Editing a nanobody against the phosphatase SixA

The starting design is a nanobody modelled with all three CDR loops against its target, SixA, a putative phosphohistidine phosphatase from Desulfovibrionaceae. The structures and outcomes here are all computed, with no binding experiment behind them.

Target: MLIHLMQHGACLPKEVNPNQPLSPVGREQVEKSARAAAILGLRFQLVAASSKVRSIQTAEIMAGQTGYPVERIVVTDAVKAMAPTAETINFIREYEGLDSILITGHLPSLALLASAILSPGRHVEVRVENGGLMQLGLEPGKSAGTLNWALTPTQLTVLAGS

Starting binder: EVQLVESGGGLVQAGGSLRLSCAASGFTISNYAITWYRQAPGKEREWVAAIDGEGDGEYADSVKGRFTISRDNSKNTVYLQMNSLKPEDTAVYYCNVQFVYTLDEPYGYWGQGTQVTVSS

Computed backbone of the complex, before any changes:
């Protein structure tokens, strides 16, 4: 199974809007990242987001550009910022029959999840940025997954402008 | 080597303020949660506040509205601003980072702590 991890785009400060939706800059970056995903030919059988507005908005933009029905976005606490890594892995296992999934999530949970998949039992520092995109491979019955690629927001912007 | 070093503790009158610092080395704080705990003599270690990897703070009910957690990524440091201090805030304050969380055993690093004493 291909697992795509994306930190939500940059959001407004709480002082400006307590719901912290995507900022104009954050929305623009996620739009470029989603265009890059479409250019790469990415398709998802599941798109999951946390209950945070910024996470849902990021998932909606990614879904719209990759042909995923927005009404089918799954909202779950399993991908919130402080989600225990085991809870996130259990959520992913519920969908092991699928070929490709996307999670629009938060820190630290995305970085800890990537570390747990790539290096079970030994922490590795994984850099995750707002609007970046990472693809992991995890097969049923395997003790560890693979890193297929990781693209920064800057690299995704370059791809989108090609 | 991962290390956390607390500073900024001291003696203060009730109603006063202190700012604690948690300086991190051996890792980059911008992707991790940093948590403040405190322990008074003869009591169990108590969760006080946490800042997630995205800069959102959470607080225990006993400190909400008086304490503010923040970070400065350029200094690799987390702060705890403590206002309107009360004698019951007297404790050793520790910061903590966790890299792997399991239901059985959390793995993480602790600082040595900094003493806060609030006199009436």
């Amino acid at each position: 199974m291909l697992i795509h991890l994306m930190q939500h785009g940059a959001c407004l400060p709480k002082e400006v809007n307590p719901n912290q939706p995507l900022s104009p800059v954050g929305r623009e970056q996620v739009e470029k990242s989603a265009r890059a995903a479409a250019i790469l030919g990415l398709r998802f059988q599941l798109v999951a987001a946390s209950s945070k507005v910024r996470s849902i908005q990021t998932a909606e933009i990614m879904a719209g550009q990759t042909g995923y029905p927005v009404e089918r976005i799954v909202v779950t606490d399993a991908v919130k910022a402080m989600a225990p890594t085991a809870e996130t892995i259990n959520f992913i296992r519920e969908y092991e029959g699928l070929d490709s999934i996307l999670i629009t999530g938060h820190l630290p949970s995305l970085a800890l999840l990537a570390s747990a998949i790539l290096s079970p039992g030994r922490h590795v520092e994984v850099r995750v940025e707002n609007g970046g995109l990472m693809q992991l491979g995890l097969e049923p019955g395997k003790s560890a997954g693979t890193l297929n690629w990781a693209l920064t927001p800057t690299q995704l912007t370059v791809l989108a402008g090609s | 080597e991962v290390q956390l070093v607390e500073s900024g503790g001291g003696l203060v009158q009730a109603g006063g303020s202190l700012r604690l610092s948690c300086a991190a080395s051996g890792f980059t704080i911008s992707n991790y949660a940093i948590t403040w705990y405190r322990q008074a003599p003869g009591k169990e270690r108590e969760w006080v506040a946490a800042i997630d990897g995205e800069g959102d703070g959470e607080y225990a009910d006993s400190v909400k509205g008086r304490f503010t957690i923040s970070r400065d990524n350029s200094k690799n440091t987390v702060y705890l601003q403590m206002n309107s201090l009360k004698p019951e805030d007297t404790a050793v304050y520790y910061c903590n980072v966790q890299f792997v969380y399991t239901l059985d055993e959390p793995y993480g690093y602790w600082g040595q702590g900094t003493q806060v004493t609030v006199s009436s």

Numbering runs sequentially along each chain, with no antibody scheme. In CDR1, T28 and Y32 hydrogen-bond to target E125 and H123 respectively. In CDR2, E54 and D56 form salt bridges with target R54, and D56 also pairs with target K14. In CDR3, F99 rests on target H123 and Y101 on target P84. Each step edits binder residues in the best design so far and is compared with it.

Q: Which direction does predicted binding move with N31->S and F99->P?

A: Sharply downward. In CDR1, N31 lies against target L107 and hydrogen-bonds to the backbone of target V126, while F99 covers target H123. The variant has no reliable pose. Serine may be too short and proline may bend CDR3, but their effects cannot be separated. The starting design stays.

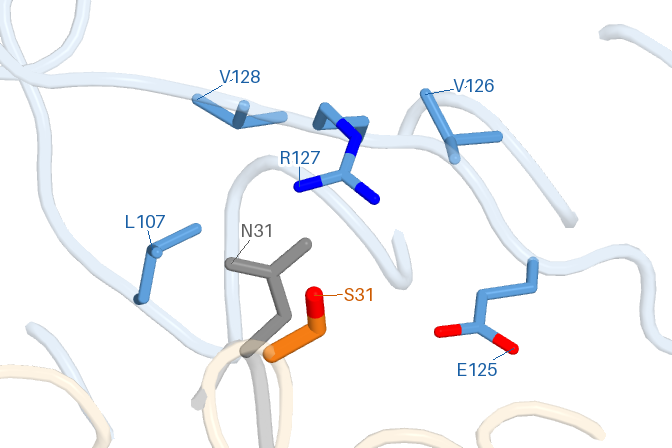
N31->S laid onto the earlier pose near target L107 and V126, with the old side chain gray, the new one orange and target residues blue. The close-ups each come from a single predicted structure, whose polar contacts are dashed; the text follows the consensus of the predictions, so the two can differ.

Q: Is the variant with D52->Y and G53->S a predicted downgrade?

A: Yes, a large one. In CDR2, D52 sits against target A81 and M82, and G53 makes a backbone-to-backbone hydrogen bond with target L107. Both edits add bulk and could crowd this close approach. No dependable pose emerges, and neither is kept.

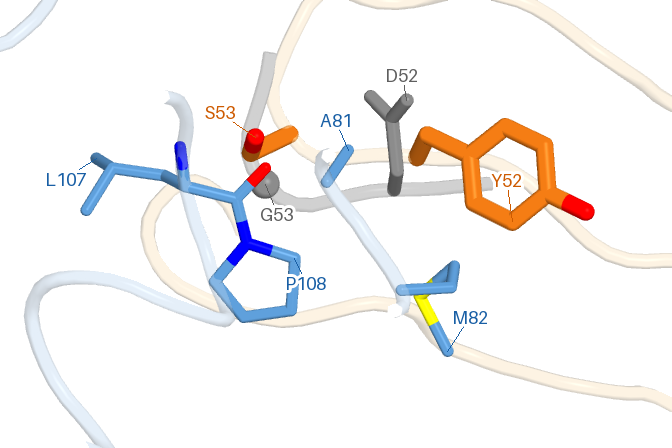
D52->Y and G53->S near target A81, M82 and L107.

Q: Would you expect G53->E to destabilise the complex?

A: Yes, it is likely much less stable. This edit alone leaves the binder without a convincing pose. Glycine has no side chain and allows unusual backbone angles, and either property may be needed to reach target L107. G53 stays.

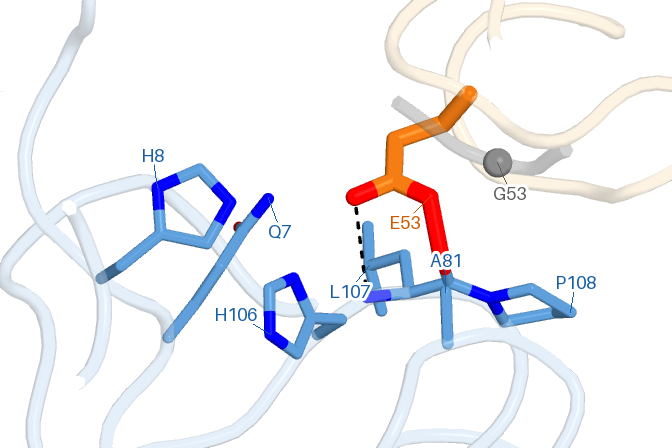
G53->E near target H106, L107 and P108.

Q: Where does predicted binding go with T28->N and Y32->K?

A: Far downward. T28 bonds to target E125, and the Y32 ring lies against target L112, H123 and E125. Lysine could in principle pair with the glutamate, but it lacks the ring's flat surface. The pose becomes uncertain, so neither edit can be singled out, and both are dropped.

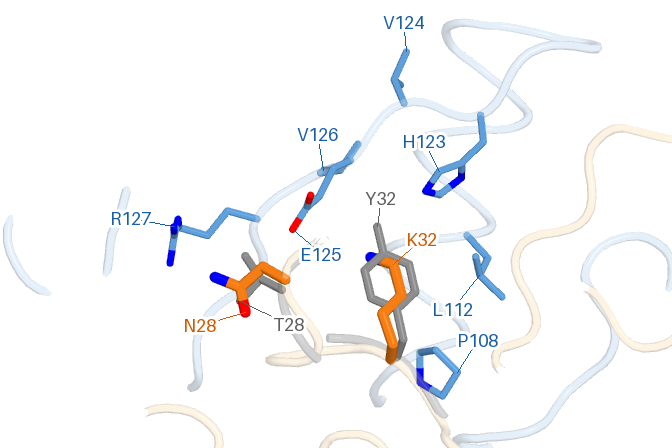
T28->N and Y32->K laid onto the earlier pose near target L112, H123 and E125.

Q: Should G57->D count as a predicted downgrade?

A: Yes, a severe one. G57 in CDR2 only grazes target K14. An acid near a lysine looks attractive, yet the variant finds no reliable pose and is discarded. So faint a contact does not explain this; perhaps the loop needs glycine's flexibility.

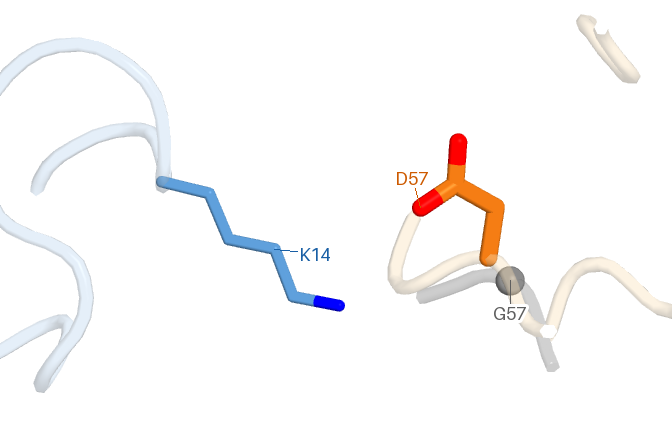
G57->D near target K14.

Q: Would you expect N31->M to destabilise the complex?

A: No, it is likely far more stable. The bond to target V126 disappears, but methionine lies along target L107, E125 and R127. Binder Y32 gains a hydrogen bond to E125, while binder E54 stops leaning on L107. A nonpolar chain probably suits the leucine and the carbon stems of those charged residues. This becomes the best design so far.

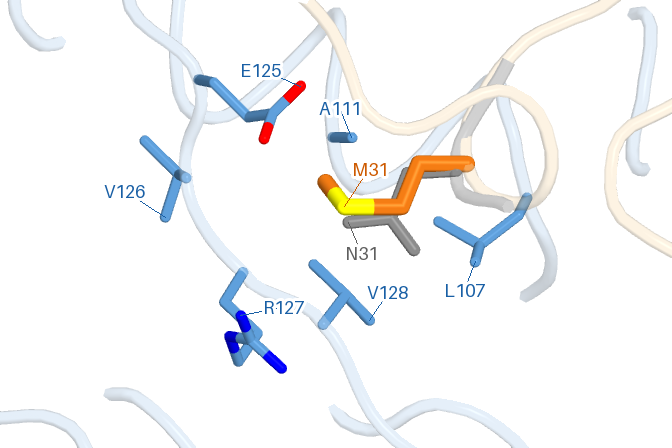
N31->M near target L107, E125 and R127.

Q: Which direction does predicted binding move with T102->D?

A: Nowhere; it stays about flat. T102 in CDR3 merely brushes target G121, and aspartate makes no lasting contact, so little seems at stake. The edit is not kept.

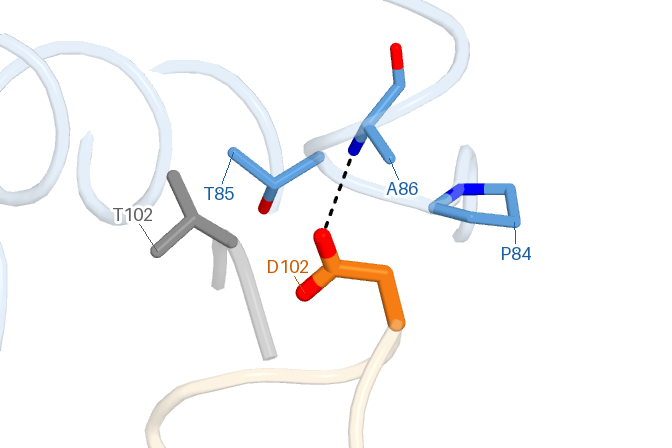
T102->D near target P84, T85 and A86, with the old binder laid onto the new pose.

Q: Is S30->L a predicted downgrade from the best design so far?

A: No, essentially a lateral move. S30 in CDR1 skims target L107, and leucine finds no stable partner. Binder M31 adds contact with target V126 and V128, and binder E54 returns to L107, but binder Y32 loses its bond to target E125. These shifts may cancel. S30 stays.

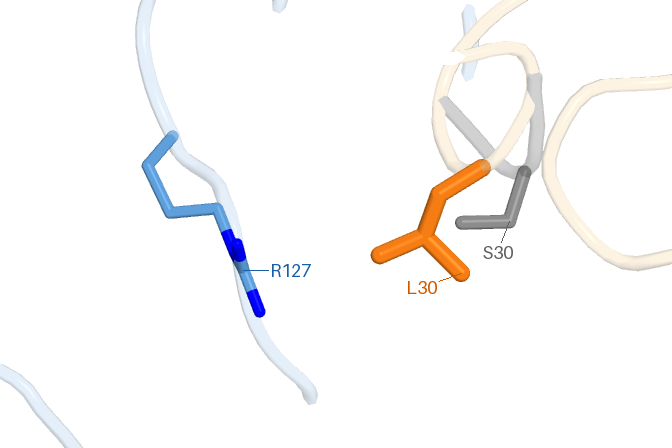
S30->L near target R127.

Q: Would you expect G53->H with Y107->D to destabilise the complex?

A: Yes, likely by a wide margin, and no credible pose remains. Binder Y107 in CDR3 has no regular target contact, whereas G53 bonds to target L107. The earlier glutamate result makes histidine the likelier cause, though the aspartate may contribute. Neither is kept.

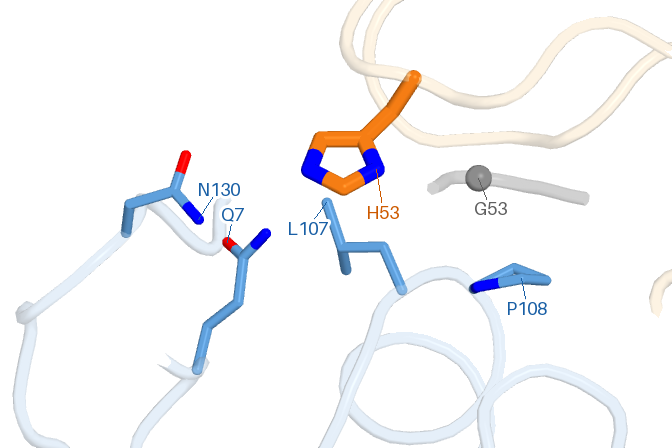
G53->H near target Q7, L107 and P108.

Q: Which way does predicted binding move with T28->H and G53->W?

A: Steeply downward. The edits put rings where the binder bonds to target E125 and L107, and the model cannot place the variant reliably. Tryptophan at 53 could account for that, so little is learned about position 28. Both are dropped.

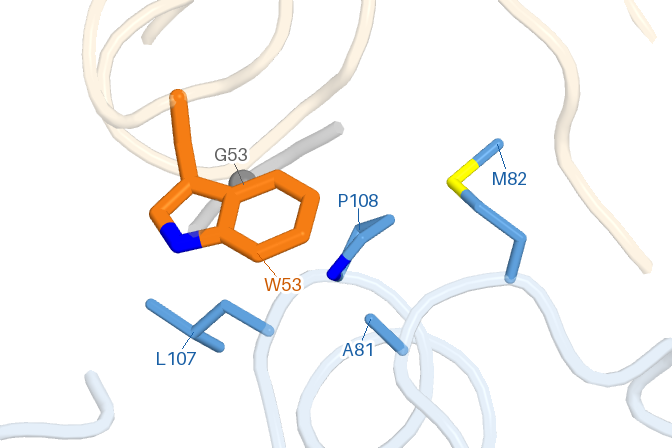
G53->W near target M82, L107 and P108.

Q: Is G53->K a predicted downgrade?

A: Yes, a large one, with no trustworthy pose. Since lysine and glutamate each do this alone, the trouble beside target L107 is probably space or backbone shape more than the sign of the charge. G53 stays.

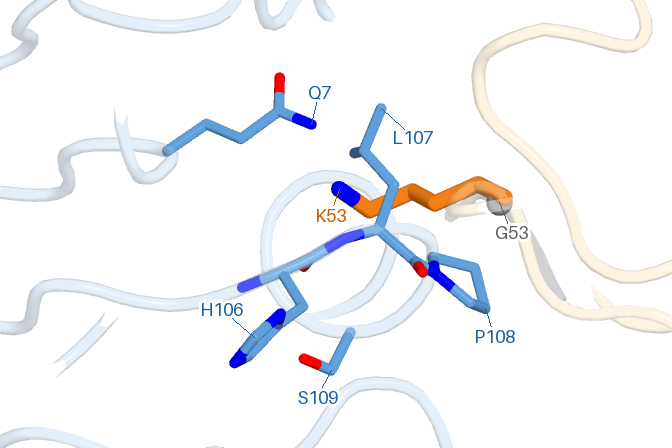
G53->K laid onto the earlier pose near target H106, L107 and P108.

Q: Would you expect M31->I to destabilise the complex?

A: No, the complex is likely stabilised. Isoleucine keeps contact with target E125 and gives up L107 and R127. However, binder E54 regains target L107, and binder V100 in CDR3 settles against target L112 and A116. The shorter, branched side chain may let the other loops sit more snugly. This is now the best design so far.

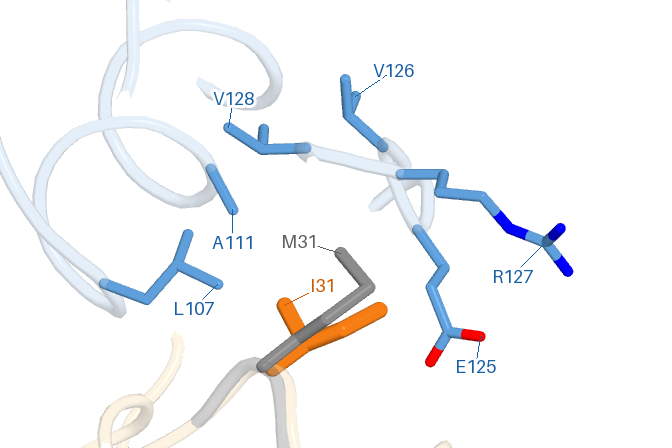
M31->I near target L107, E125 and R127.

Q: Which direction does predicted binding move with V100->T?

A: It stays roughly level. V100 rests on the target's helical residues T85, L112 and A116. Threonine, similar in shape, adds a hydrogen bond to T85 and still touches A116 but loses L112, plausibly an even trade. The best design so far is unchanged.

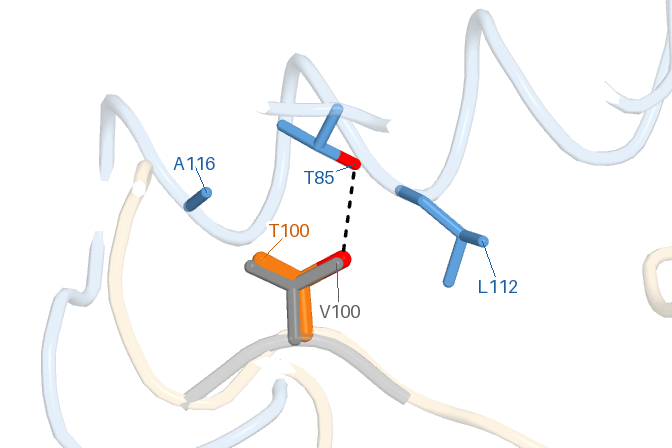
V100->T near target T85, L112 and A116.

Q: Is the variant with Y101->P and E105->Y a predicted downgrade?

A: Yes, a clear one. By this stage Y101 lies against target G121 and bonds to it backbone to backbone. Proline, which has no backbone NH, touches target L112 instead, and binder V100 loses its hold on target T85, L112 and A116. Binder position 105 stays clear of the target either way. Proline may reshape CDR3, although it is not tested alone. Both edits are dropped.

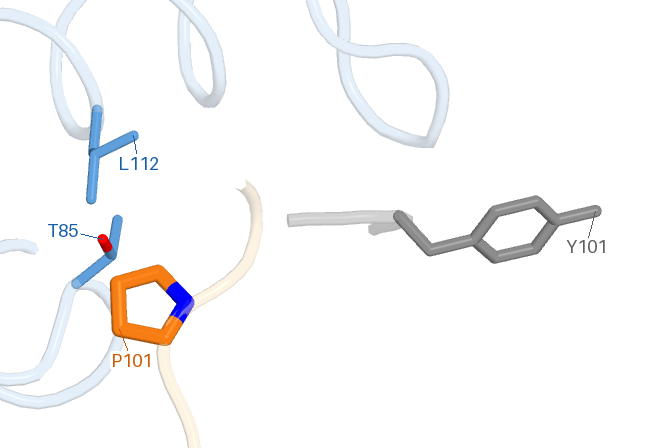
Y101->P near target T85 and L112, with the old binder laid onto the new pose.

Q: Would you expect G53->P with E54->I to destabilise the complex?

A: Yes, it is likely greatly destabilised, and the pose is unresolved. Binder E54 hydrogen-bonds to target Q7, H8, H106 and the L107 backbone, and pairs with target R54. Isoleucine's side chain can do none of this, and proline restricts the backbone at 53. Either could be responsible, and neither is kept.

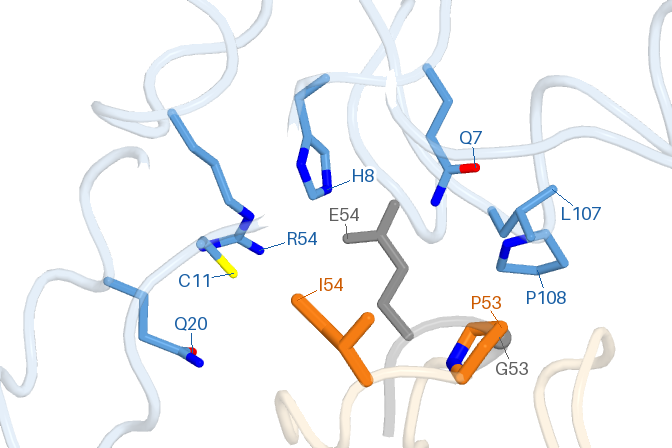
G53->P and E54->I near target H8, R54 and L107.

Q: Where does predicted binding go with V100->T and G108->N together?

A: Upward. T100 bonds to target T85 and this time keeps L112 as well as A116. Binder position 108 in CDR3 has no lasting target contact before or after. Since V100->T alone is neutral, asparagine may help indirectly by steadying the loop, but the contacts do not show how. Both edits join the best design so far.

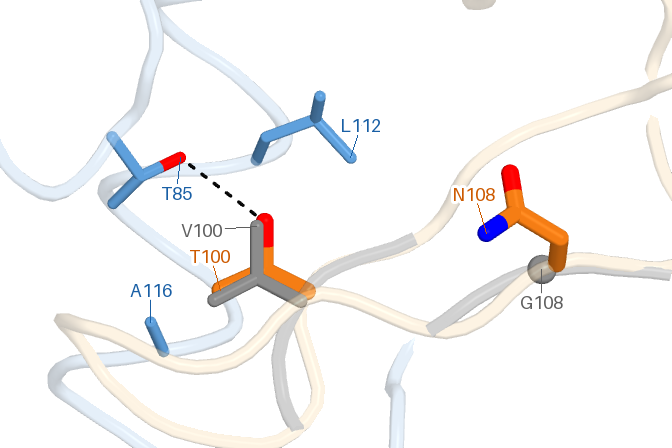
V100->T and G108->N, with target T85, L112 and A116.

Q: Should G53->V with Y101->V count as a predicted downgrade?

A: Yes, a major one. Both original residues make backbone bonds, to target L107 and G121 respectively, and the variant has no reliable pose. Losing G53 may be enough, so valine at 101 cannot be judged. Neither is kept.

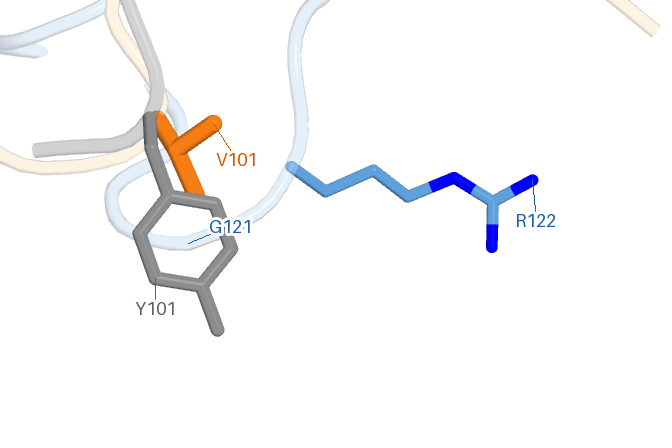
Y101->V near target G121 and R122.

Q: Would you expect Y32->V to destabilise the complex?

A: Yes, likely by a lot. Tyrosine lies against target L112, H123 and E125 and hydrogen-bonds to the latter two, whereas valine only just reaches target P108. Binder L103 picks up target I117, evidently too little to compensate. The site seems to need tyrosine's reach and polar tip, and Y32 stays.

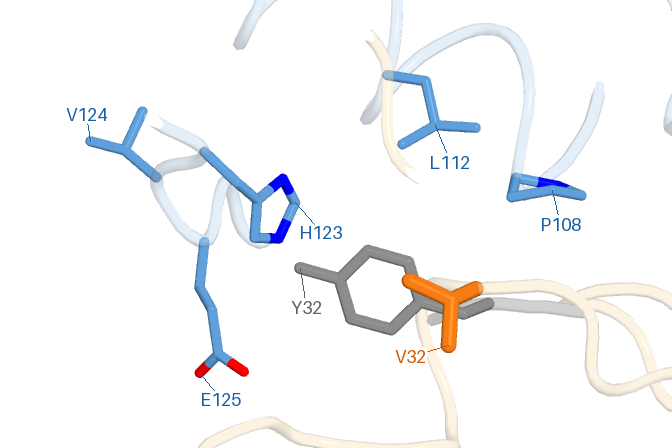
Y32->V near target P108, L112, H123 and E125.

The best design overall carries I31, T100 and N108. It is predicted to bind far better than the start, with a confidently modelled interface.

Final binder: EVQLVESGGGLVQAGGSLRLSCAASGFTISIYAITWYRQAPGKEREWVAAIDGEGDGEYADSVKGRFTISRDNSKNTVYLQMNSLKPEDTAVYYCNVQFTYTLDEPYNYWGQGTQVTVSS

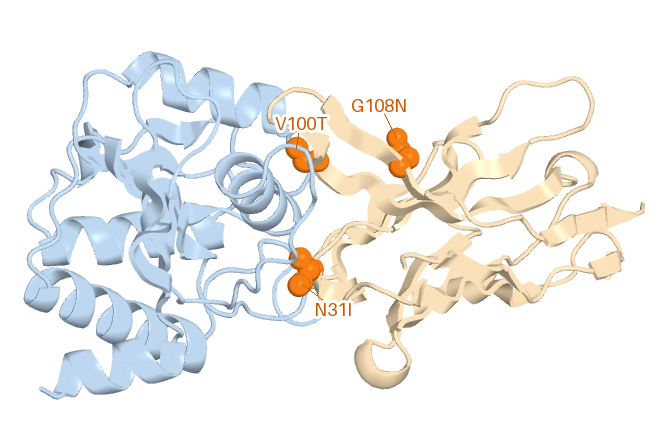
The whole final complex, with the target pale blue, the binder pale orange and side chains that differ from the start as orange spheres.

Against this target, the predictions favor a nonpolar side chain at binder position 31, isoleucine over methionine, and tyrosine at 32 to span target L112, H123 and E125. In CDR2 they favor glycine at 53, beside target L107, and at 57. The best model also keeps T28 bonded to target E125, and acids at binder 54 and 56 facing target R54 and K14, though none of these is tested alone.

In CDR3 the predictions favor a small branched residue at 100 against target T85, L112 and A116, with threonine ahead only when N108 accompanies it. The modelled loop is also held by backbone bonds from Y101 to target G121 and from L103 to target A86. Binder positions 30 and 102 tolerate the edits tried. The changes to avoid are a side chain at 53, aspartate at 57, loss of the tyrosine at 32 and, less certainly, proline at 99 or 101.